# Side-chain requirements for a nanobody against phosphoribosylglycinamide formyltransferase

The target, phosphoribosylglycinamide formyltransferase, has the sequence: MVRYSATECRQRLRELCLAQTGASERLSHGEPAWFVTRQFATLADHHHDDRFAFWAAAPEGAQQRWIAADPERFFRPPYVGGRGWIGVYLDVEQDWDDIAEIVGDAHATVTAGRRRASGSGISG

The starting nanobody, numbered sequentially rather than by an antibody scheme, is: QLQLVESGGGLVQAGGSLRLSCTASGSTGSMGWFRQGPGKEREFVAYIRRRSGRTIYADSVKGRFTISRDNAKNTLYLQMNSLKSEDTAVYYCAAYTPGPDFRLVWGKGTRVTVSS

The two are predicted to dock like this:
């Protein structure tokens, strides 16, 4: 596990997100956010607390899984937490292989939801 | 339709060991184990990523439990050592569907009782 500076964390996260197929970046409320048509991740730097974090979309069960593994690194974010998104602290030591998995899963989750929304009008 | 069948549950004394198995009826994505103890909500136990084989454990089982997978047999295992009464629960296998749905499918569970 490694703790990077805030500047290094921002750069490393940006690179992971932009490596995802079809990903784009734009600012939302002064923070980077990443999209594949819909948003799949966003930085959350001192928005509602004194923490430096990012939020990412997550597949069913993943929020509970990551928090159960380490509640000091992972949390339920405000606003989107009820939809199963995961919060990831960047102001602590982190395993960037875990972060890479979370970013890839975030992208895949939004891509699957996009395909479902475009394919039917009724979902289960 | 993807189906998961757990086996290997039973009664064991504290400090003992038990190995759970979960056989999938077809291809899966990543897989894991959850458990539900008496009067408790279902909680995460262990997870293994299909492609990389990376594993994640709940803090309460880290160092005592080992998750593994035999891809040729479509079988997930949970080796449980140094069992405690707090590990008493119904253990559920869970797997993501393959492909774009990324949906979680559950087995029916296998009961583990740890006696003191």
């Amino acid at each position: 596990m490694v703790r990077y500076s805030a500047t290094e964390c921002r750069q490393r996260l940006r690179e992971l997100c932009l490596a995802q197929t079809g990903a784009s970046e734009r600012l939302s409320h002064g923070e980077p956010a990443w999209f594949v048509t819909r948003q799949f991740a966003t930085l959350a730097d001192h928005h509602h607390d004194d923490r430096f974090a990012f939020w990412a979309a997550a597949p069913e069960g993943a929020q509970q899984r990551w928090i159960a593994a380490d509640p000091e690194r992972f949390f339920r974010p405000p606003y989107v937490g009820g939809r199963g998104w995961i919060g990831v602290y960047l102001d602590v030591e982190q395993d960037w292989d875990d972060i890479a998995e979370i970013v890839g899963d975030a992208h895949a989750t939004v891509t699957a939801g996009r395909r479902r929304a475009s394919g039917s009008g009724i979902s289960g | 339709q993807l189906q998961l069948v757990e086996s290997g549950g039973g009664l064991v004394q504290a400090g003992g060991s038990l190995r759970l198995s979960c056989t999938a009826s077809g291809s899966t994505g990543s897989m894991g184990w959850f458990r539900q103890g008496p009067g408790k909500e279902r909680e995460f136990v262990a997870y293994i990523r299909r492609r990389s084989g990376r594993t994640i454990y709940a803090d309460s089982v880290k160092g005592r439990f080992t998750i593994s997978r035999d891809n040729a047999k479509n079988t997930l295992y949970l080796q449980m050592n140094s069992l405690k009464s707090e590990d008493t629960a119904v253990y559920y296998c869970a797997a993501y569907t393959p492909g774009p749905d990324f949906r979680l499918v559950w087995g029916k569970g296998t009961r583990v009782t740890v006696s003191s």

All structures and binding changes described here are computational predictions, not experimental observations.

## Step 1: G29R

Replacing binder Gly29 with arginine increases predicted affinity over the starting design. Neither residue makes a persistent contact with the target, and a backbone hydrogen bond between binder Asp59 and target Ala68 is lost, so the contacts do not explain the gain. Added positive charge may suit the many acidic residues at the site. This variant becomes the parent, the best design so far, on which the next mutation is made.

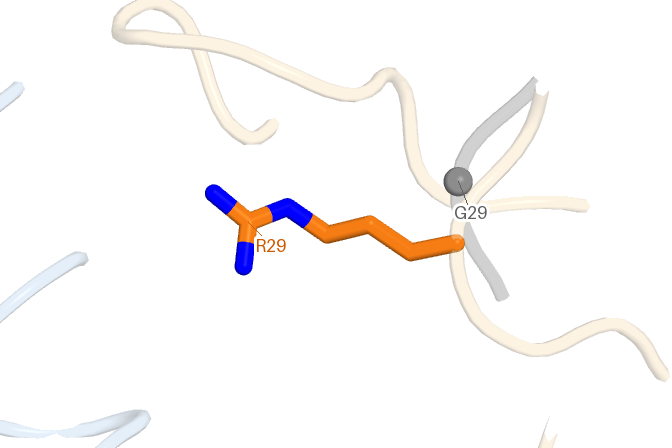
G29R, with no target residue near enough to draw; close-ups show the old side chain in gray, the new one in orange and target residues in blue. Each close-up shows one of several predicted models, with close polar atoms joined by dashes; only those that persist from model to model count as bonds in the text.

## Step 2: R103E

The R103E variant is predicted to bind worse than the parent. Binder Arg103 only grazes target Arg116, and the glutamate finds no lasting partner. Although the charge reversal might seem suited to a neighboring arginine, and binder Arg54 gains a salt bridge to target Asp97, neither yields a net benefit. The contacts leave the loss unexplained, and Arg103 stays.

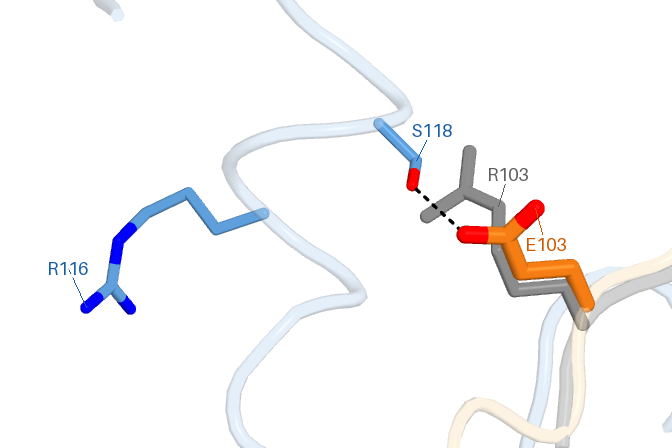
R103E, shown with target Arg116 and Ser118.

## Step 3: R50A

Shortening binder Arg50 to alanine comes out ahead in the prediction. Neither residue engages the target consistently, so any benefit is probably indirect, perhaps from relieving crowding or repulsion within the binder's run of Arg49, Arg50 and Arg51. R50A joins G29R in the parent.

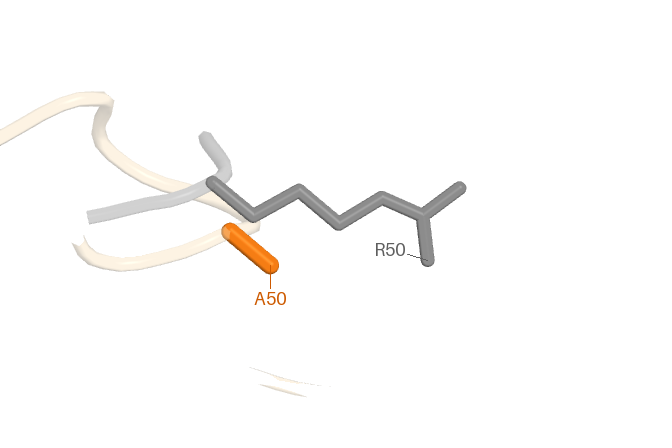
R50A, with no target residue close enough to be shown.

## Step 4: F102N

With F102N, predicted binding is much weaker. In the parent, binder Phe102 rests against Pro59 in a target loop and against Asp105, Ala108 and Thr109 along a target helix. With asparagine, the nanobody cannot be placed reliably on the target. A small polar amide probably cannot replace the broad nonpolar surface that spans loop and helix, and the parent keeps Phe102.

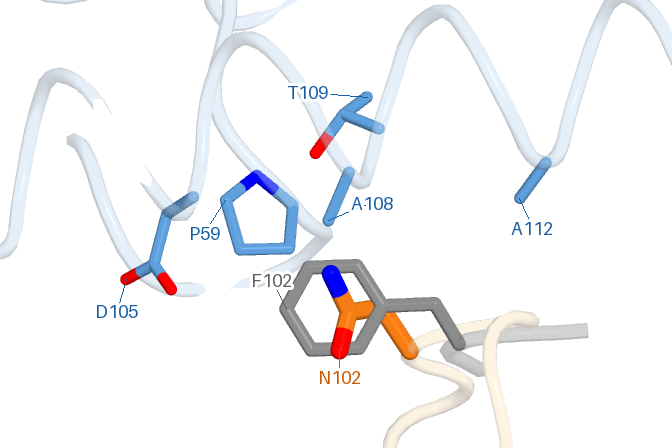
F102N among target Pro59, Asp105, Ala108, Thr109 and Ala112.

## Step 5: Y96R

Y96R is strongly disfavored by the calculation. Binder Tyr96 lies against target Pro59 and hydrogen-bonds to the backbone of target Glu60, whereas the arginine variant has no dependable binding geometry. Arginine can donate hydrogen bonds, but its flexible, charged chain seems a poor substitute for a ring that holds a hydroxyl in a fixed position. The mutation is dropped.

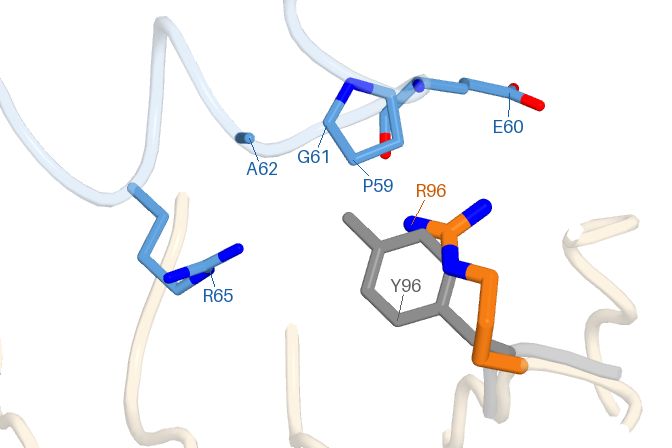
Y96R laid onto the parent's pose, with target Pro59, Glu60, Gly61, Ala62 and Arg65.

## Step 6: R49K

Exchanging binder Arg49 for lysine sharply decreases predicted affinity. Both side chains lie against Glu101 on the target helix and form a salt bridge with it, so the contacts do not account for so large a difference. A positive charge paired with this glutamate is evidently not enough to make a residue suit position 49. The parent is unchanged.

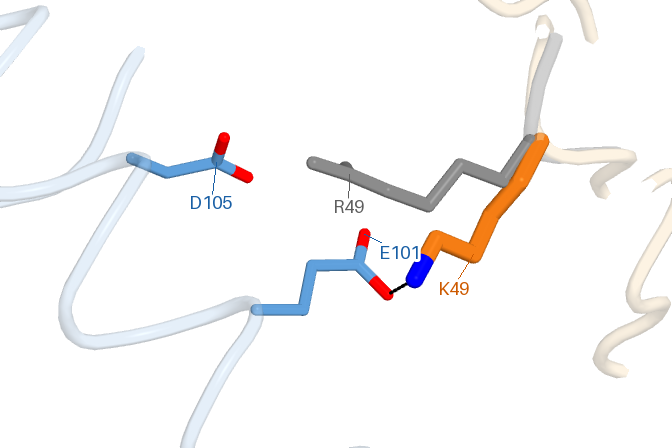
R49K beside target Glu101 and Asp105.

## Step 7: R54N

R54N comes out behind in the prediction. Binder Arg54 forms salt bridges with target Asp95 and Asp98, while the shorter, neutral asparagine merely brushes target Asp97. Binder Tyr47 gains contact with target Glu101, but this apparently does not repay the loss of charge pairing at the acidic patch. Arg54 is retained.

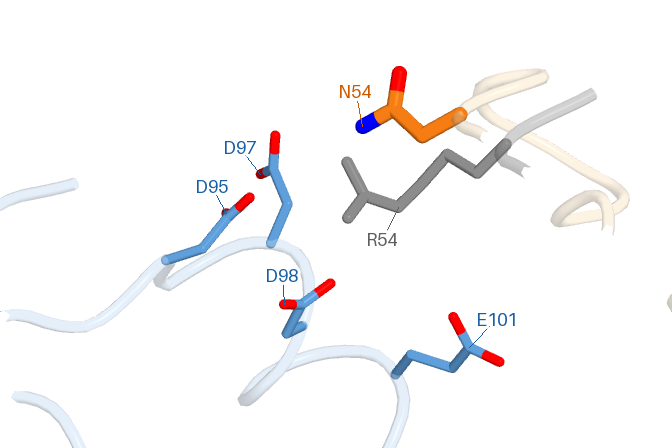
R54N with target Asp95, Asp97, Asp98 and Glu101.

## Step 8: R49G/D101S

The double mutant R49G/D101S is predicted to bind far worse. In the parent, binder Arg49 pairs with target Glu101, and binder Asp101 makes a backbone hydrogen bond to target Arg116. The variant yields no trustworthy complex and is set aside. Glycine removes all side-chain contact at position 49, and serine might alter the loop that carries binder Phe102, but the two effects cannot be separated.

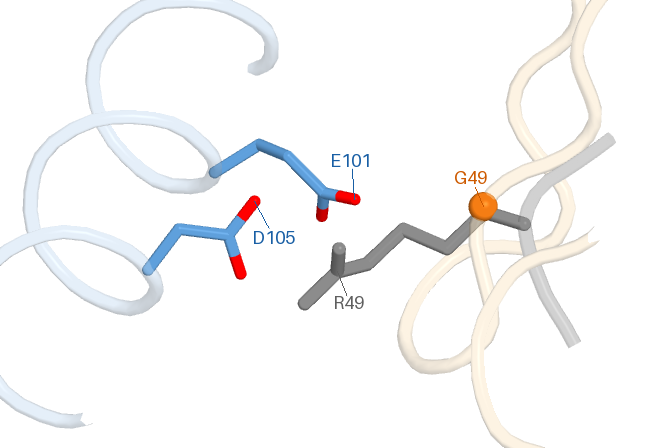
The R49G mutation, with target Glu101 and Asp105.

## Step 9: L104R

Predicted affinity decreases steeply with L104R. Binder Leu104 sits against Glu60 in the target loop. Arginine could in principle pair with that glutamate, yet the variant's placement on the target is uncertain. This suggests that the position depends on compact nonpolar packing, and that a nearby acid does not necessarily call for a base. Leu104 remains.

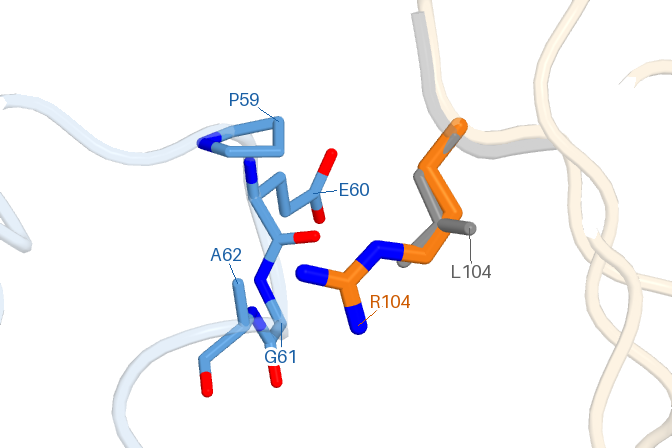
L104R superimposed on the parent's pose, with target Pro59, Glu60, Gly61 and Ala62.

## Step 10: Y47W/Y96W

Y47W/Y96W falls far behind the parent in the prediction. Binder Tyr47 leans on target Arg65 and hydrogen-bonds to target Glu101, while binder Tyr96 meets target Pro59 and the Glu60 backbone. With tryptophan at both positions, no reliable arrangement emerges. The larger rings lack hydroxyls and may not fit, although either mutation could be responsible for most of the loss. Both tyrosines are kept.

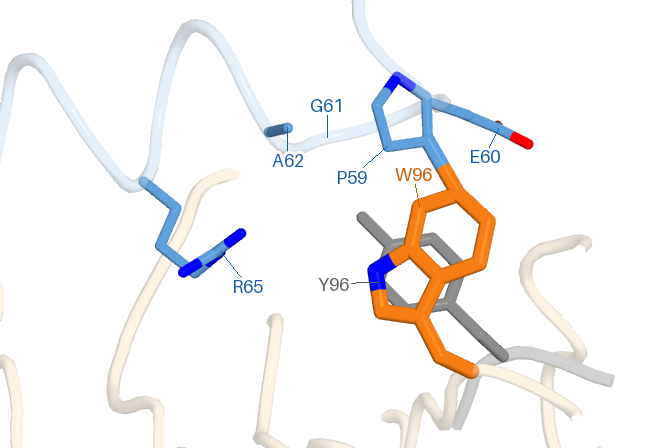
The Y96W mutation, with target Pro59, Glu60, Gly61, Ala62 and Arg65.

## Step 11: I56K/R103H

The calculation heavily disfavors I56K/R103H. In the parent, binder Ile56 makes a hydrophobic contact with target Trp66, and binder Arg103 lightly touches target Arg116. The variant has no well-defined bound position and is not carried forward. Placing a charge at the nonpolar contact is a plausible cause, but R103E has already shown that position 103 can matter, so the histidine may contribute.

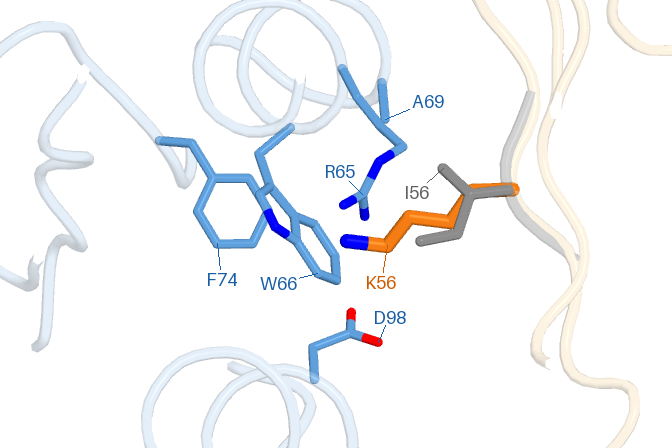
The I56K mutation laid onto the parent's pose, with target Arg65, Trp66, Ala69, Phe74 and Asp98.

## Step 12: R49L/P100V

The double mutant R49L/P100V is predicted to bind better. Binder Leu49 gives up the salt bridge to target Glu101 but still lies against that residue, and now also touches target Trp66 and Asp98. Binder Val100 contacts target Arg115, as the proline does. Elsewhere, binder Arg29 gains a salt bridge to target Asp105, and binder Ala50 and Arg51 gain backbone hydrogen bonds to target Glu101.

Leucine may fit this space better than a long charged chain, letting the adjoining backbone approach the helix, although this step does not isolate either mutation. Both enter the parent.

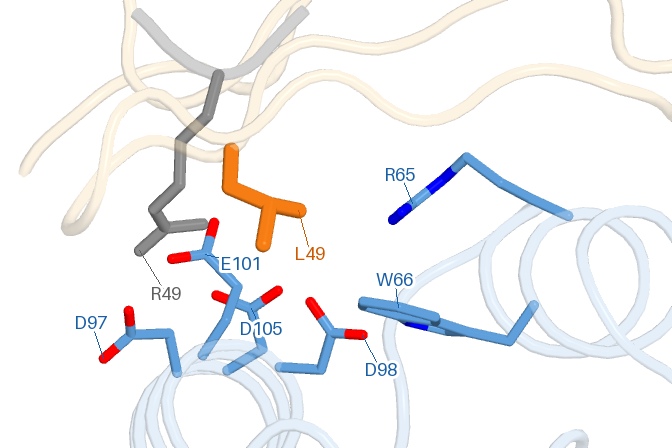
The R49L mutation, with target Arg65, Trp66, Asp97, Asp98, Glu101 and Asp105.

## Step 13: F102Q

Glutamine in place of binder Phe102 makes predicted binding far weaker. The parent's ring still spans target Pro59, Asp105, Ala108 and Thr109, and the variant cannot be positioned with confidence. Glutamine is longer than asparagine yet also fares badly, which points to a need for nonpolar bulk or aromatic shape beyond simple reach. Phe102 again stays.

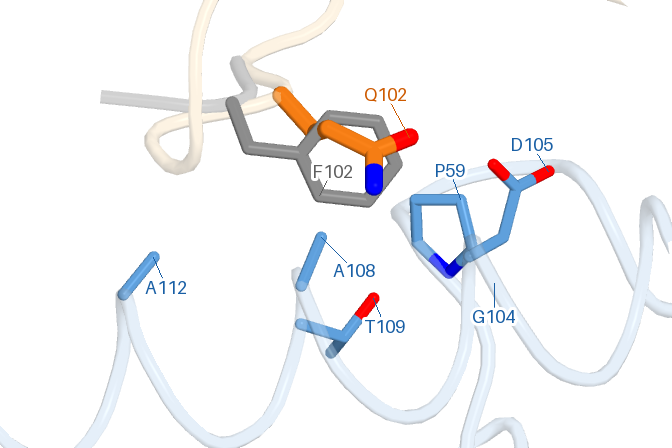
F102Q among target Pro59, Gly104, Asp105, Ala108, Thr109 and Ala112.

## Step 14: R51K/V100P

R51K/V100P is favored by the calculation. Binder Lys51 keeps the backbone hydrogen bond to target Glu101, and the restored binder Pro100 meets target Arg115 as valine does. The unchanged contacts neither explain the gain nor assign it to one mutation. The result does show that Val100 is not required to stay ahead of the earlier parents. The new parent carries G29R/R49L/R50A/R51K.

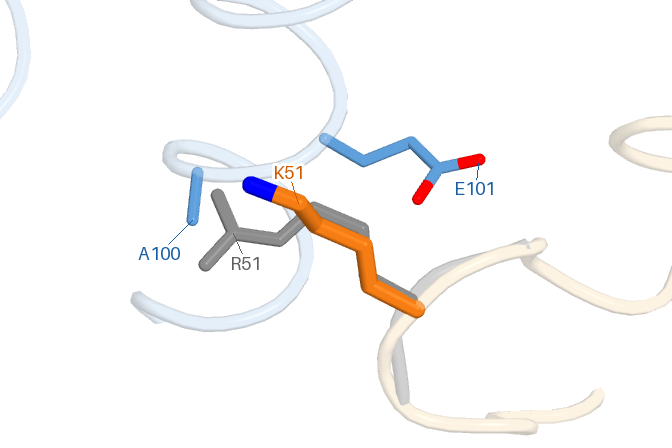
The R51K mutation, with target Ala100 and Glu101.

## Step 15: R54H

Predicted affinity decreases with R54H. Binder Arg54 lies along target Asp95 and Asp98 and forms salt bridges with them, despite the like charge of target Arg73 nearby. Histidine offers only a hydrogen bond to target Asp98, and the backbone bond from binder Lys51 to target Glu101 disappears. As with asparagine, a shorter, largely neutral side chain appears to serve the acidic patch less well, so the parent stands.

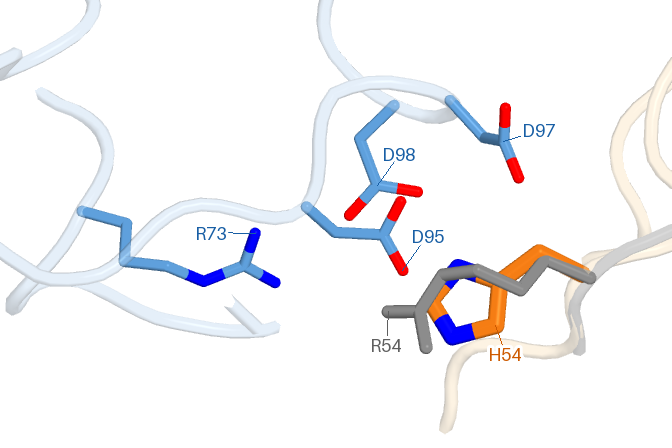
R54H with target Arg73, Asp95, Asp97 and Asp98.

## Step 16: R29S

Serine at binder position 29 gives weaker predicted binding than arginine. The salt bridge to target Asp105 is lost, and serine makes no stable contact in its place. Binder Ser30 gains a hydrogen bond to target Glu101, while binder Leu49 loses touch with target Asp98. Together with the first step, this suggests that a long, positive side chain is useful here. Arg29 is kept.

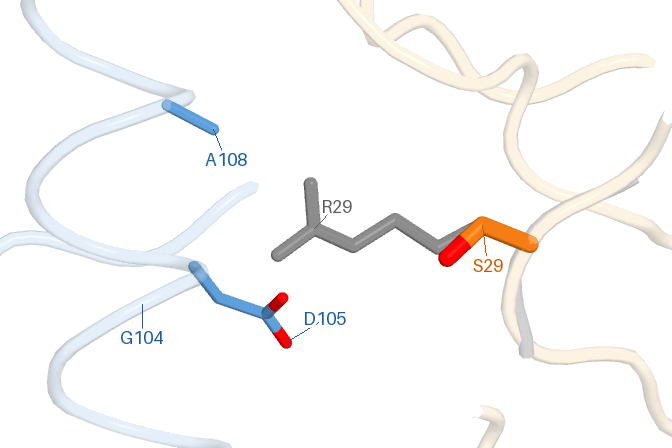
R29S beside target Gly104, Asp105 and Ala108.

## Step 17: R29K/I56Y

R29K/I56Y comes out behind in the prediction. Binder Lys29 preserves the salt bridge to target Asp105. Binder Tyr56 keeps the contact with target Trp66, extends to Ala69 and Asp98, and hydrogen-bonds to the latter. Binder Ser30 also gains a hydrogen bond to target Glu101.

Against these gains, binder Leu49 parts from target Asp98, and binder Ala50 and Lys51 lose their backbone bonds to target Glu101. The larger tyrosine may displace this segment, though the lysine at position 29 cannot be excluded as a cause. Neither mutation is adopted.

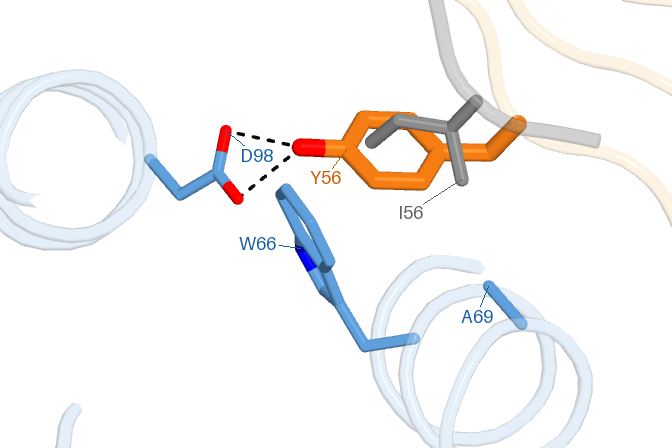
The I56Y mutation, with target Trp66, Ala69 and Asp98.

## Step 18: Y96F

The Y96F variant is predicted to bind much worse. Binder Tyr96 rests on target Pro59 and, in this parent, hydrogen-bonds to the backbone of target Glu60 and Ala62. Phenylalanine lacks only the hydroxyl, yet no convincing complex is obtained. The hydroxyl's bonds to the loop therefore seem central, consistent with the arginine and tryptophan variants at this position. Tyr96 is retained.

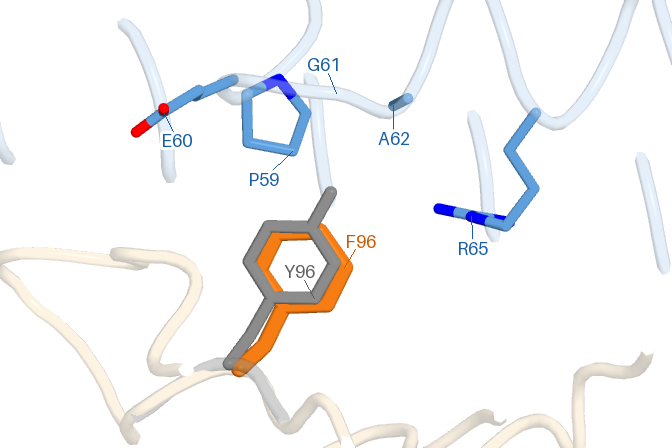
Y96F overlaid on the parent's pose, with target Pro59, Glu60, Gly61, Ala62 and Arg65.

## The resulting design: G29R/R49L/R50A/R51K

The best design of the series is the parent established in step 14. It is predicted to bind far better than the starting nanobody, and its interface is modelled with confidence.

Its sequence is: QLQLVESGGGLVQAGGSLRLSCTASGSTRSMGWFRQGPGKEREFVAYILAKSGRTIYADSVKGRFTISRDNAKNTLYLQMNSLKSEDTAVYYCAAYTPGPDFRLVWGKGTRVTVSS

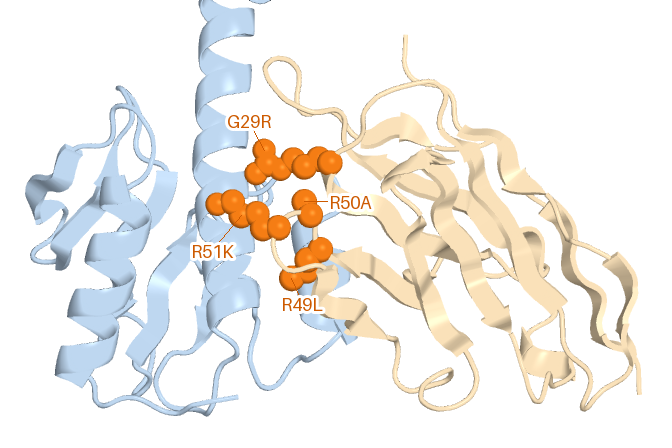
The whole final complex, with the target in pale blue, the binder in pale orange and the side chains that differ from the start as orange spheres.

## What the target wants from a binder

The predictions favor aromatic anchors around target Pro59: a tyrosine at binder position 96, whose hydroxyl reaches the loop backbone, and a phenylalanine at 102, which also covers the neighboring helix. They favor leucine at binder position 104, against target Glu60. Aliphatic residues at binder positions 49 and 56 appear to suit target Trp66, though that evidence comes largely from paired mutations. Binder Phe44, Tyr47 and Pro100 add packing whose individual value is not isolated.

At the acidic surface, the predictions favor arginine at binder position 29, facing target Asp105, and at 54, facing target Asp95 and Asp98. Alanine is preferred to arginine at binder position 50, and the best design meets target Glu101 through backbone hydrogen bonds from Ala50 and Lys51, without a salt bridge.

The calculation disfavors polar amides at binder position 102, loss of the tyrosine at 96, lysine at 49, arginine at 104, glutamate at 103, and shorter neutral residues at 29 or 54. Neither a complementary charge nor an added contact ensures stronger predicted binding, particularly where existing packing or backbone hydrogen bonds are given up in exchange.